A helical surface that mixes leucines with glutamates and arginines poses an awkward chemical problem. A partner has to cover the nonpolar side chains without stranding the neighboring charges away from water, and it has to fit around the short loops between helices. Such a site was the subject here, on a tetratricopeptide repeat group 5 domain-containing protein from Tumebacillus, of which the sequence may represent a single domain. The binder was a nanobody of 117 residues.

Target sequence: MSWQLEIEHGYELYRQGDHRATLAHFARLRDAYPEVAQVWNESGAMYDRMGEEEQAAPLYERALALGLAGEELLDCLICLGSTYRNISRIEDAVRCLEEAQRLEPGNLAVRAFLSLALVEAGRGVEAVQILGQTLLQESQDANLQRYARALGTYFAASGKQSENG

Starting nanobody: EVQLVESGGGLVQPGGSLRLSCAASGGTSSTYTMGWFRQAPGKEREFVAAIFMVLGLTAYADSVKGRFTISADNSKNTAYLQMNSLKPEDTAVYYCAKGLSLANKDWGQGTLVTVSS

In silico complex, binder last:
């Protein structure tokens, strides 16, 4: 059976609620396919779903080291960045989410997760700039758009104050 | 187009050390994995070590853990493989690769490492 089908079987065990069997299944997959990045990535995701972020982080880290591409790379960076924030590795969270942003600058989920990490890093001015600019770009609300030019200037200026401070 | 420039290798005695390097040029992103595979005569190419360059995250084959150390210098887009406590079983052509989750047919010409008395 391919490792792809074995991952699906692991998700079936999870949906049945048998978390011990699920984790044992993924441990066997890591033993059988130790160089398949996606096996490590999904193992991390499974611990993450179970609220075991301390255990999820090193699994995501190994997945990145083994090589992920495309959508799986981006998703792993987002999940690891969120996991780092949840376990108080804030500088690592920011670095991780900044790389996700470089890969896909327009991704709104990345902007949201990065902003959360920036706040906890004491860089809340940058978070307001990101989310404020996103609000202006994505909202069709006439009340907001009436003030878009002024708000755009003000959101940009908050970054300058951070650089000087 | 990404190009890889490999260096290092040679003949060493068991217990010796060598350092391989692999510099990447070209491309538009630093968000990638670099690493090494190796191929002994008559054997298939096997994974050795890898590093996610921008964050410095590493992985090793079990056969080299504790003896080999992979590192990155992102200012030069270069990965290094420090090979210590070399054994005759480490004799192989070492191939540098980028994007280790994919087939690595076009990476590097390979660097011969021979561990012999």

Residues were numbered sequentially along each chain, with no antibody numbering scheme. All structures were modelled, and every gain, loss or tie in binding came from calculation, not experiment.

In the starting model, the nanobody's CDR2 loop lay across the target's helices, with F52 against the target leucines L64, L73 and L77. From CDR1, T33 hydrogen-bonded to the backbone of target L64, and T31 to target E99. Each mutant was made from the best design so far, called the baseline, and compared with it.

## Mutant 1: L57F

The CDR2 substitution L57F was predicted to stabilize the complex. Leucine had rested against target E61 and L64. Phenylalanine kept both contacts and also reached target L80, so the longer, flatter side chain probably covered more of the nonpolar helical surface. L57F entered the baseline.

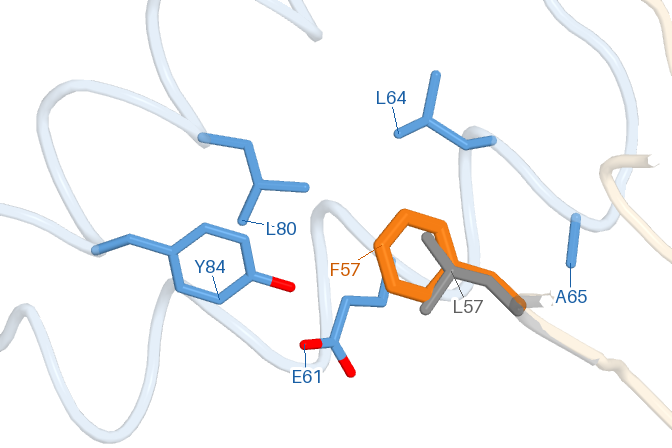
L57F beside target E61, L64 and L80, with the old side chain in gray, the new one in orange and target residues in blue. The close-ups each come from a single predicted structure, whose polar contacts are dashed; the description keeps to bonds found in a majority of the models.

## Mutant 2: F52W

With F52W, also in CDR2, the nanobody was predicted to bind far worse. Phenylalanine had touched target L64, L73 and L77, whereas tryptophan retained only L64 and L77. Elsewhere, binder T31 lost both its hydrogen bond and its packing with target E99. The larger indole ring may have fitted poorly among the leucines and shifted the neighboring CDR1 loop. F52 was retained.

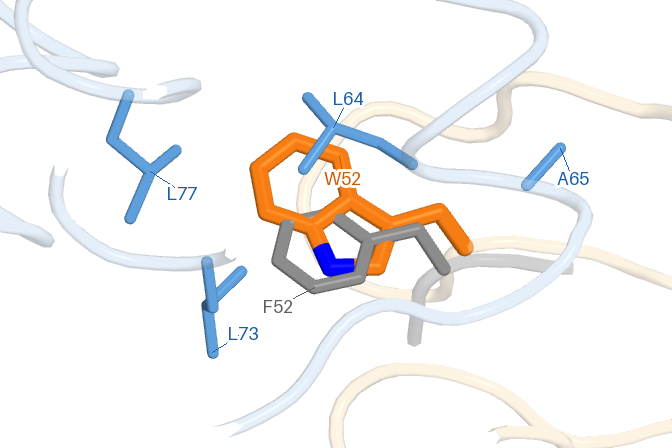
F52W with target L64, A65, L73 and L77.

## Mutant 3: F52V

The calculation strongly disfavored F52V. The mutant could not be placed on the target with confidence, so no new contacts could be assigned. Valine is nonpolar but short, and probably could not span the leucines that the phenyl ring had joined. Taken with the tryptophan result, this suggested that position 52 depended on size and shape as well as hydrophobicity. The baseline was unchanged.

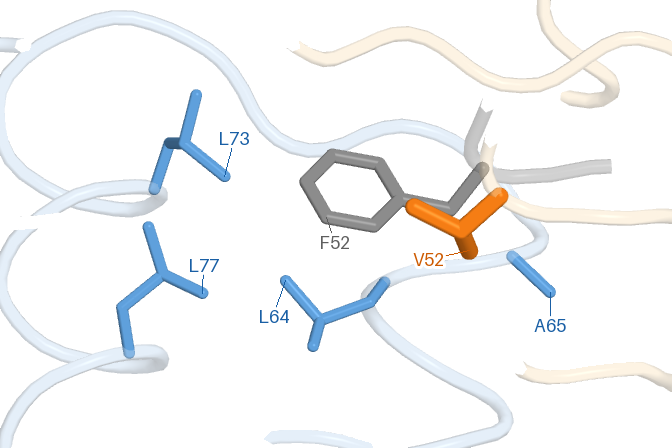
F52V with target L64, L73 and L77.

## Mutant 4: F52V and F57Y

Combining F52V with F57Y gave a mutant that was far inferior by the score. The baseline rings had together covered target L64, L73, L77, L80 and E61, but the mutant again had no reliable binding geometry. Since F52V alone had been enough to produce that result, little could be learned about tyrosine at position 57, except that it brought no rescue. Neither substitution was kept.

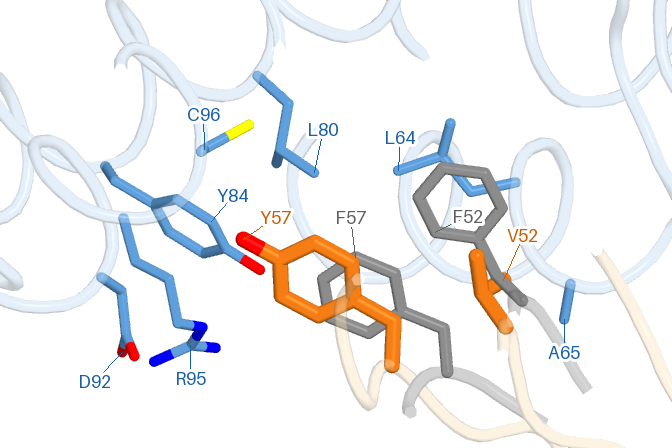
F52V and F57Y, with target residues including L64, L80 and Y84.

## Mutant 5: T33Y

In CDR1, T33Y was predicted to destabilize the complex severely. Threonine had hydrogen-bonded to the backbone of target L64 while lying against target G67. Tyrosine kept the G67 contact but lost the hydrogen bond, and binder T31 no longer packed against target E99. Although both residues carry a hydroxyl, tyrosine holds it much farther from the main chain, probably too far out to serve the same partner. Threonine stayed.

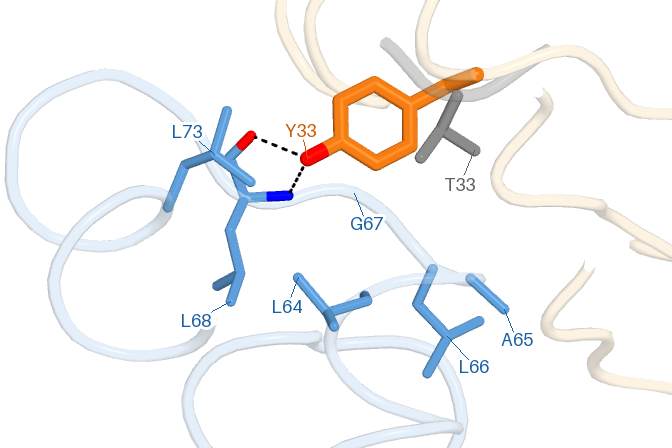
T33Y near target L64, A65, L66 and G67.

## Mutant 6: A50L

Binding was predicted to be much worse with the CDR2 substitution A50L. Alanine had only grazed target A65, and the leucine mutant yielded no trustworthy model of the complex. A slight contact need not mean that there is room to spare. The methyl group may have sat where the two proteins approached too closely for a longer side chain. A50L was discarded.

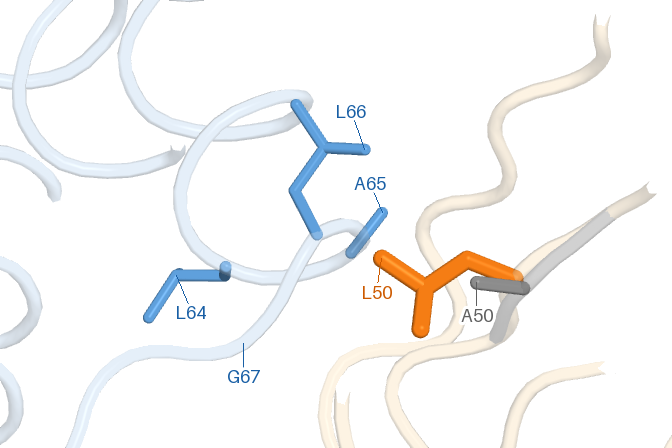
A50L laid onto the earlier design's pose, near target L64, A65, L66 and G67.

## Mutant 7: T33I

T33I was heavily disfavored by the calculation. Its placement on the target was too uncertain for contacts to be read. Isoleucine branches like threonine but is larger and has no hydroxyl, so its side chain could not have reproduced the hydrogen bond to the backbone of target L64. As with tyrosine, the loss of that bond, the added bulk or both may have been responsible. The baseline still differed from the start only by L57F.

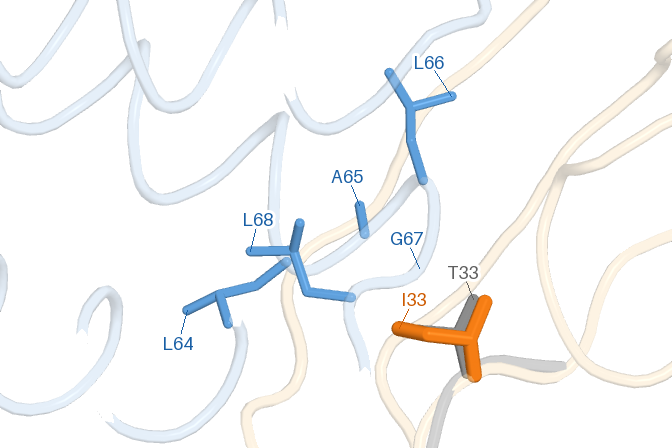
T33I laid onto the earlier design's pose, near target L64, A65 and G67.

## Mutant 8: S30R, T31I, V54S and L100N

Together, S30R and T31I in CDR1, V54S in CDR2 and L100N in CDR3 were predicted to improve binding. Much of the change centered on target E99. Binder S30 had made no lasting contact, but R30 formed a salt bridge with this glutamate, despite coming near the like charge of target R102. Binder I31 gave up threonine's hydrogen bond and packing with E99, while S54 supplied a hydrogen bond where valine had offered only nonpolar contact. Binder N100, like the leucine before it, merely brushed the target loop around L66.

Unchanged residues gained contacts too: binder Y32 settled against target L73 and L103, and binder F52 reached E99. A cation and a hydroxyl are suitable partners for a carboxylate, which could explain the gain, but no single substitution could be credited. All four were carried forward.

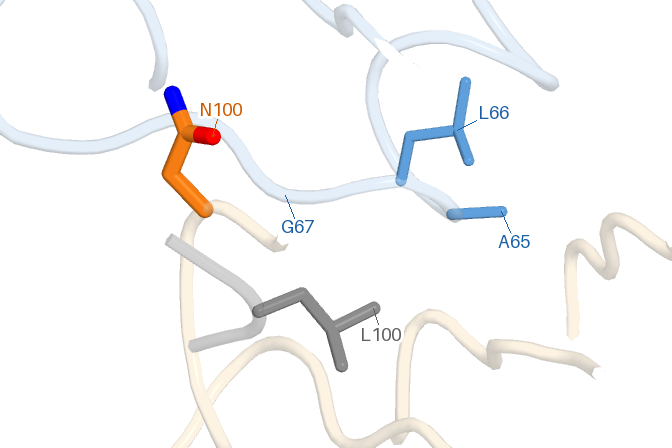
L100N beside target A65, L66 and G67.

## Mutant 9: M53L

The score was essentially indifferent to M53L. Neither methionine nor leucine at this CDR2 position held a steady contact with the target, even though the adjacent binder residues F52 and S54 both did. A conservative exchange away from the contact surface presumably had little to alter. M53 remained in the baseline.

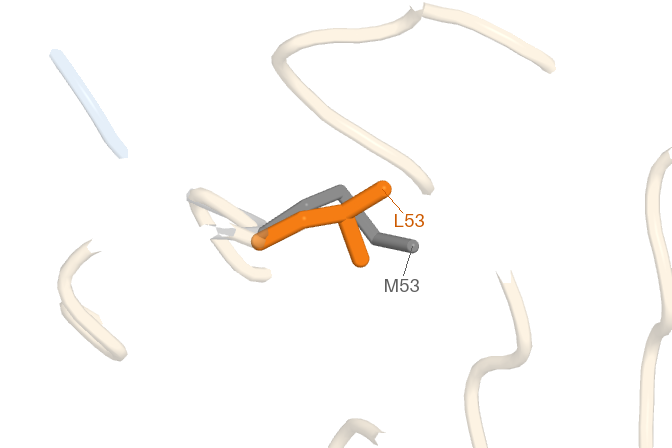
M53L, with no target residue close enough to be drawn.

## Mutant 10: G99I and S101G

The CDR3 pair G99I and S101G was favored by the calculation. Binder G99 had scarcely reached target L66, whereas I99 packed against target G67, whose lack of a side chain leaves the backbone open to close approach. Binder S101 had hydrogen-bonded to that backbone in the starting design but by now had no steady contact, and G101 lightly skirted target G67, L68 and A69.

Binder L102 also gained packing against target W3, while binder A59 lost its contact with target R62. The added nonpolar bulk at position 99 and the flexibility at 101 may have let CDR3 lie better on the target, though their effects were not separated. Both joined the baseline.

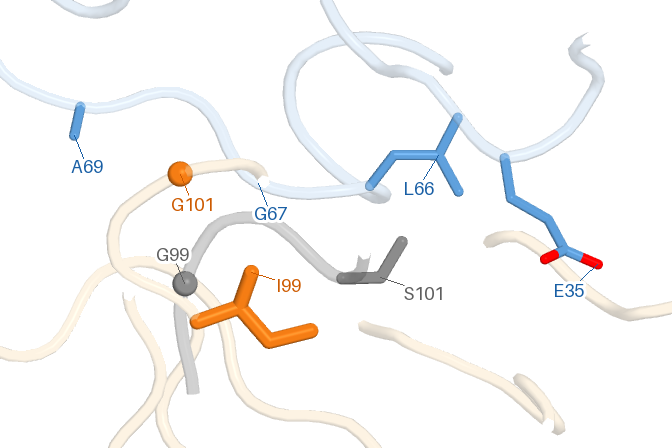
G99I and S101G with target E35, L66, G67 and A69.

## Mutant 11: R30S and A59R

Reverting R30S while introducing A59R in CDR2 was predicted to destabilize the complex. Serine gave up the salt bridge to target E99 and made only glancing contact with target R102. Binder R59 kept alanine's contact with target L66 and added one with target R62, but this brought two positive charges together.

Binder I31 gained packing against target E99, R102 and L103, while binder Y32 lost target L73 and L103, and framework residue F47 lost target E35. The missing salt bridge and the new repulsion were both plausible causes. Neither substitution was adopted.

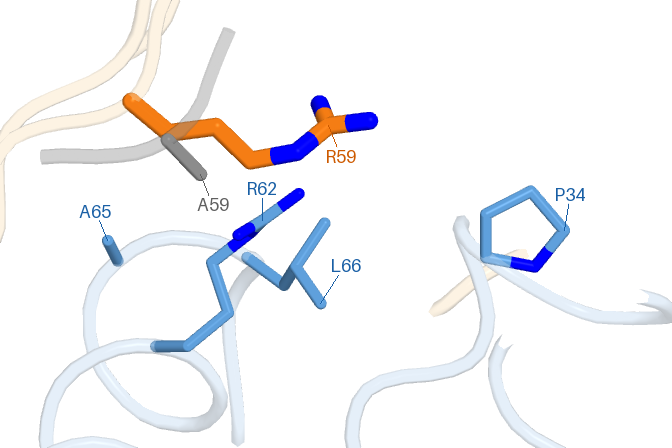
A59R near target R62, A65 and L66.

## Mutant 12: Y32F, T33L, S54T and L102T

A mutant bearing Y32F, T33L, S54T and L102T was predicted to bind much worse. Binder F32 held target L103 but lost L73. Binder L33 lay against target A65 and G67 without the hydrogen bond to the L64 backbone, and T54 preserved the hydrogen bond to target E99 but not the packing. In CDR3, L102 had covered target W3 and V36, whereas the smaller, polar T102 only grazed target G67.

The losses spread, as binder F52 left target L77 and binder I99 left target G67. The result agreed with the earlier substitutions of T33, but with so much nonpolar contact also gone, it could not be assigned to that position alone. The whole set was dropped.

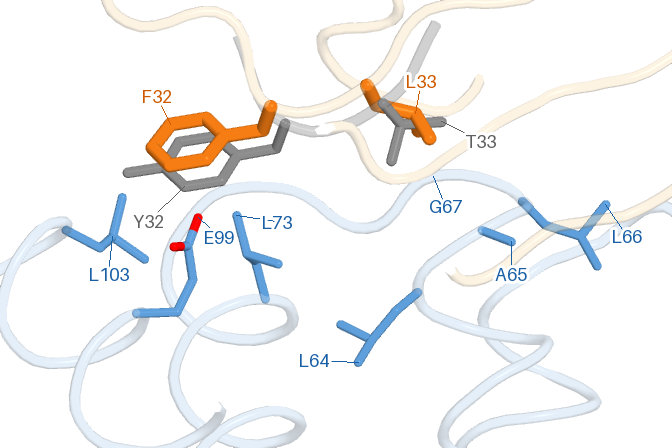
Y32F and T33L, with target residues including L64, G67, L73 and L103.

## Mutant 13: K105Y

K105Y, in CDR3, left predicted binding about where it had been. Neither side chain engaged the target steadily. Binder A59 regained contact with target R62 and binder I99 lost contact with target G67, shifts that either offset each other or mattered little. The baseline kept its lysine.

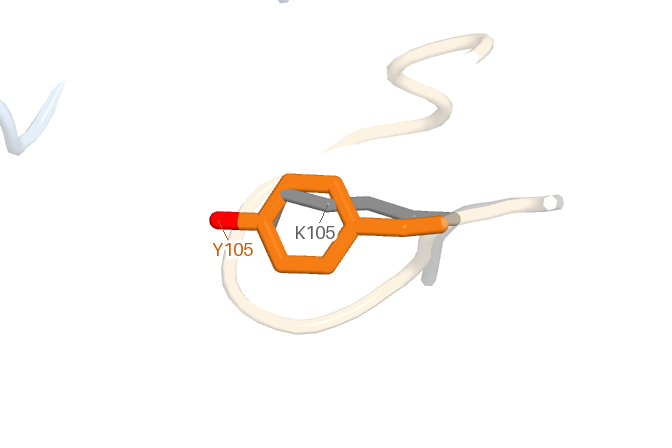
K105Y, with no target residue near enough to be shown.

## Mutant 14: I51T and F57A

The CDR2 substitutions I51T and F57A together were roughly equal to the baseline by the score. Binder position 51 remained in marginal contact with target A65. Binder A57 kept target E61 but lost L64 and L80, while binder Y32 gained target E99 and binder A59 gained target R62.

The contacts did not readily explain why losing the ring cost so little, given the earlier benefit of L57F. The new contacts or I51T may have compensated, or the ring may have mattered less once CDR1 and CDR3 had changed. With no clear gain, I51 and F57 stayed.

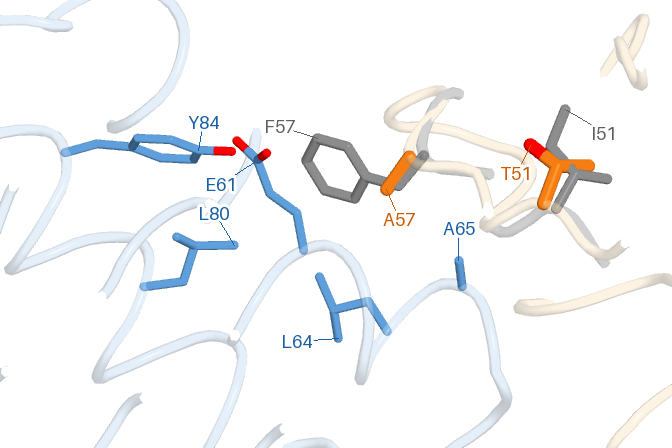
I51T and F57A with target E61, L64, A65 and L80.

## Mutant 15: L55W and A59Q

Pairing L55W with A59Q in CDR2 proved inferior by the score. Binder L55 had lain against target R95 and E99. Tryptophan spread over target Y84, D92, R95 and C96 and hydrogen-bonded to E99, while binder Q59 simply kept alanine's contact with target L66. Binder I31 gained target E99 and L103, and the backbone of binder S54 bonded to target R95.

Against these gains, binder R30 lost its salt bridge to E99, along with its proximity to target R102, and binder Y32 lost target L73. The indole may have enlarged its own footprint at the expense of CDR1, although a cost from glutamine could not be excluded. Neither substitution was carried forward.

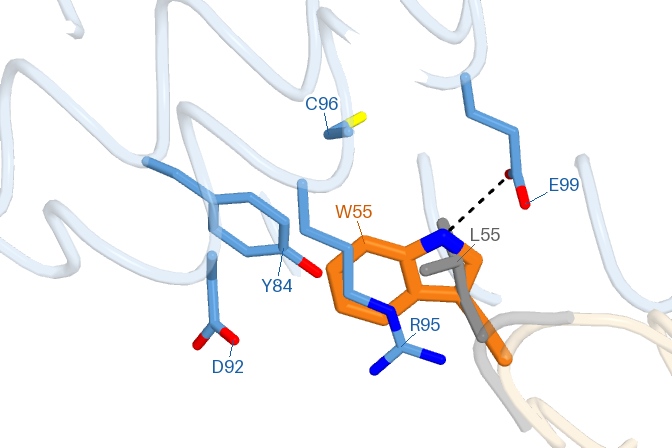
L55W with target Y84, D92, R95, C96 and E99.

## The resulting design and its site

The best design was mutant 10, which carried S30R, T31I, V54S, L57F, G99I, L100N and S101G. It was far superior to the starting nanobody by the score, and its interface was modelled with confidence.

Final nanobody: EVQLVESGGGLVQPGGSLRLSCAASGGTSRIYTMGWFRQAPGKEREFVAAIFMSLGFTAYADSVKGRFTISADNSKNTAYLQMNSLKPEDTAVYYCAKINGLANKDWGQGTLVTVSS

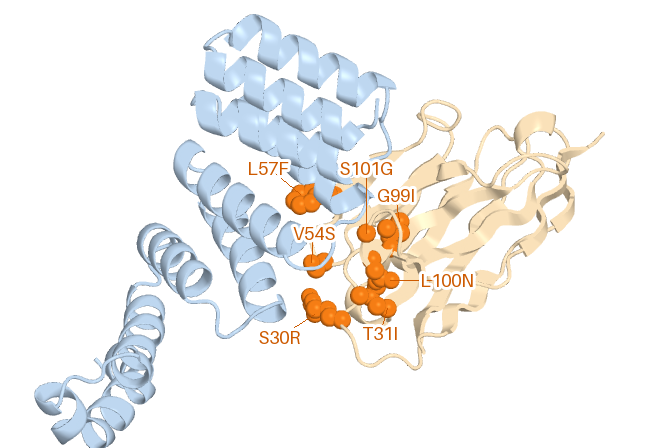
The whole final complex, with the target in pale blue, the nanobody in pale orange and the side chains that differ from the start as orange spheres.

The predictions favored a binder with a closely fitted center. The strongest evidence was for phenylalanine at binder position 52, against target L64, L73 and L77, and threonine at 33, bonded to the backbone of target L64. A small residue was preferred at binder position 50, next to target A65. Enlarging any of these, or shrinking F52 to valine, was strongly disfavored.

Around that center, the calculations favored polar partners for target E99, supplied by binder R30 and S54, and nonpolar cover elsewhere: binder Y32 on target L73 and L103, binder I99 on target G67, and binder L102 on target W3 and V36. These preferences came from combined substitutions and were less certain individually. Binder F57 on target L64 and L80 was predicted to help early but later appeared dispensable, and binder positions 53 and 105 tolerated the changes tried.

The predictions argued, more tentatively, against a positive charge at binder position 59 facing target R62, and against added bulk at 55 and 59 together. Extra contacts at the rim brought no predicted benefit in the mutants that also lost the salt bridge to target E99 and the packing of binder Y32 on target L73.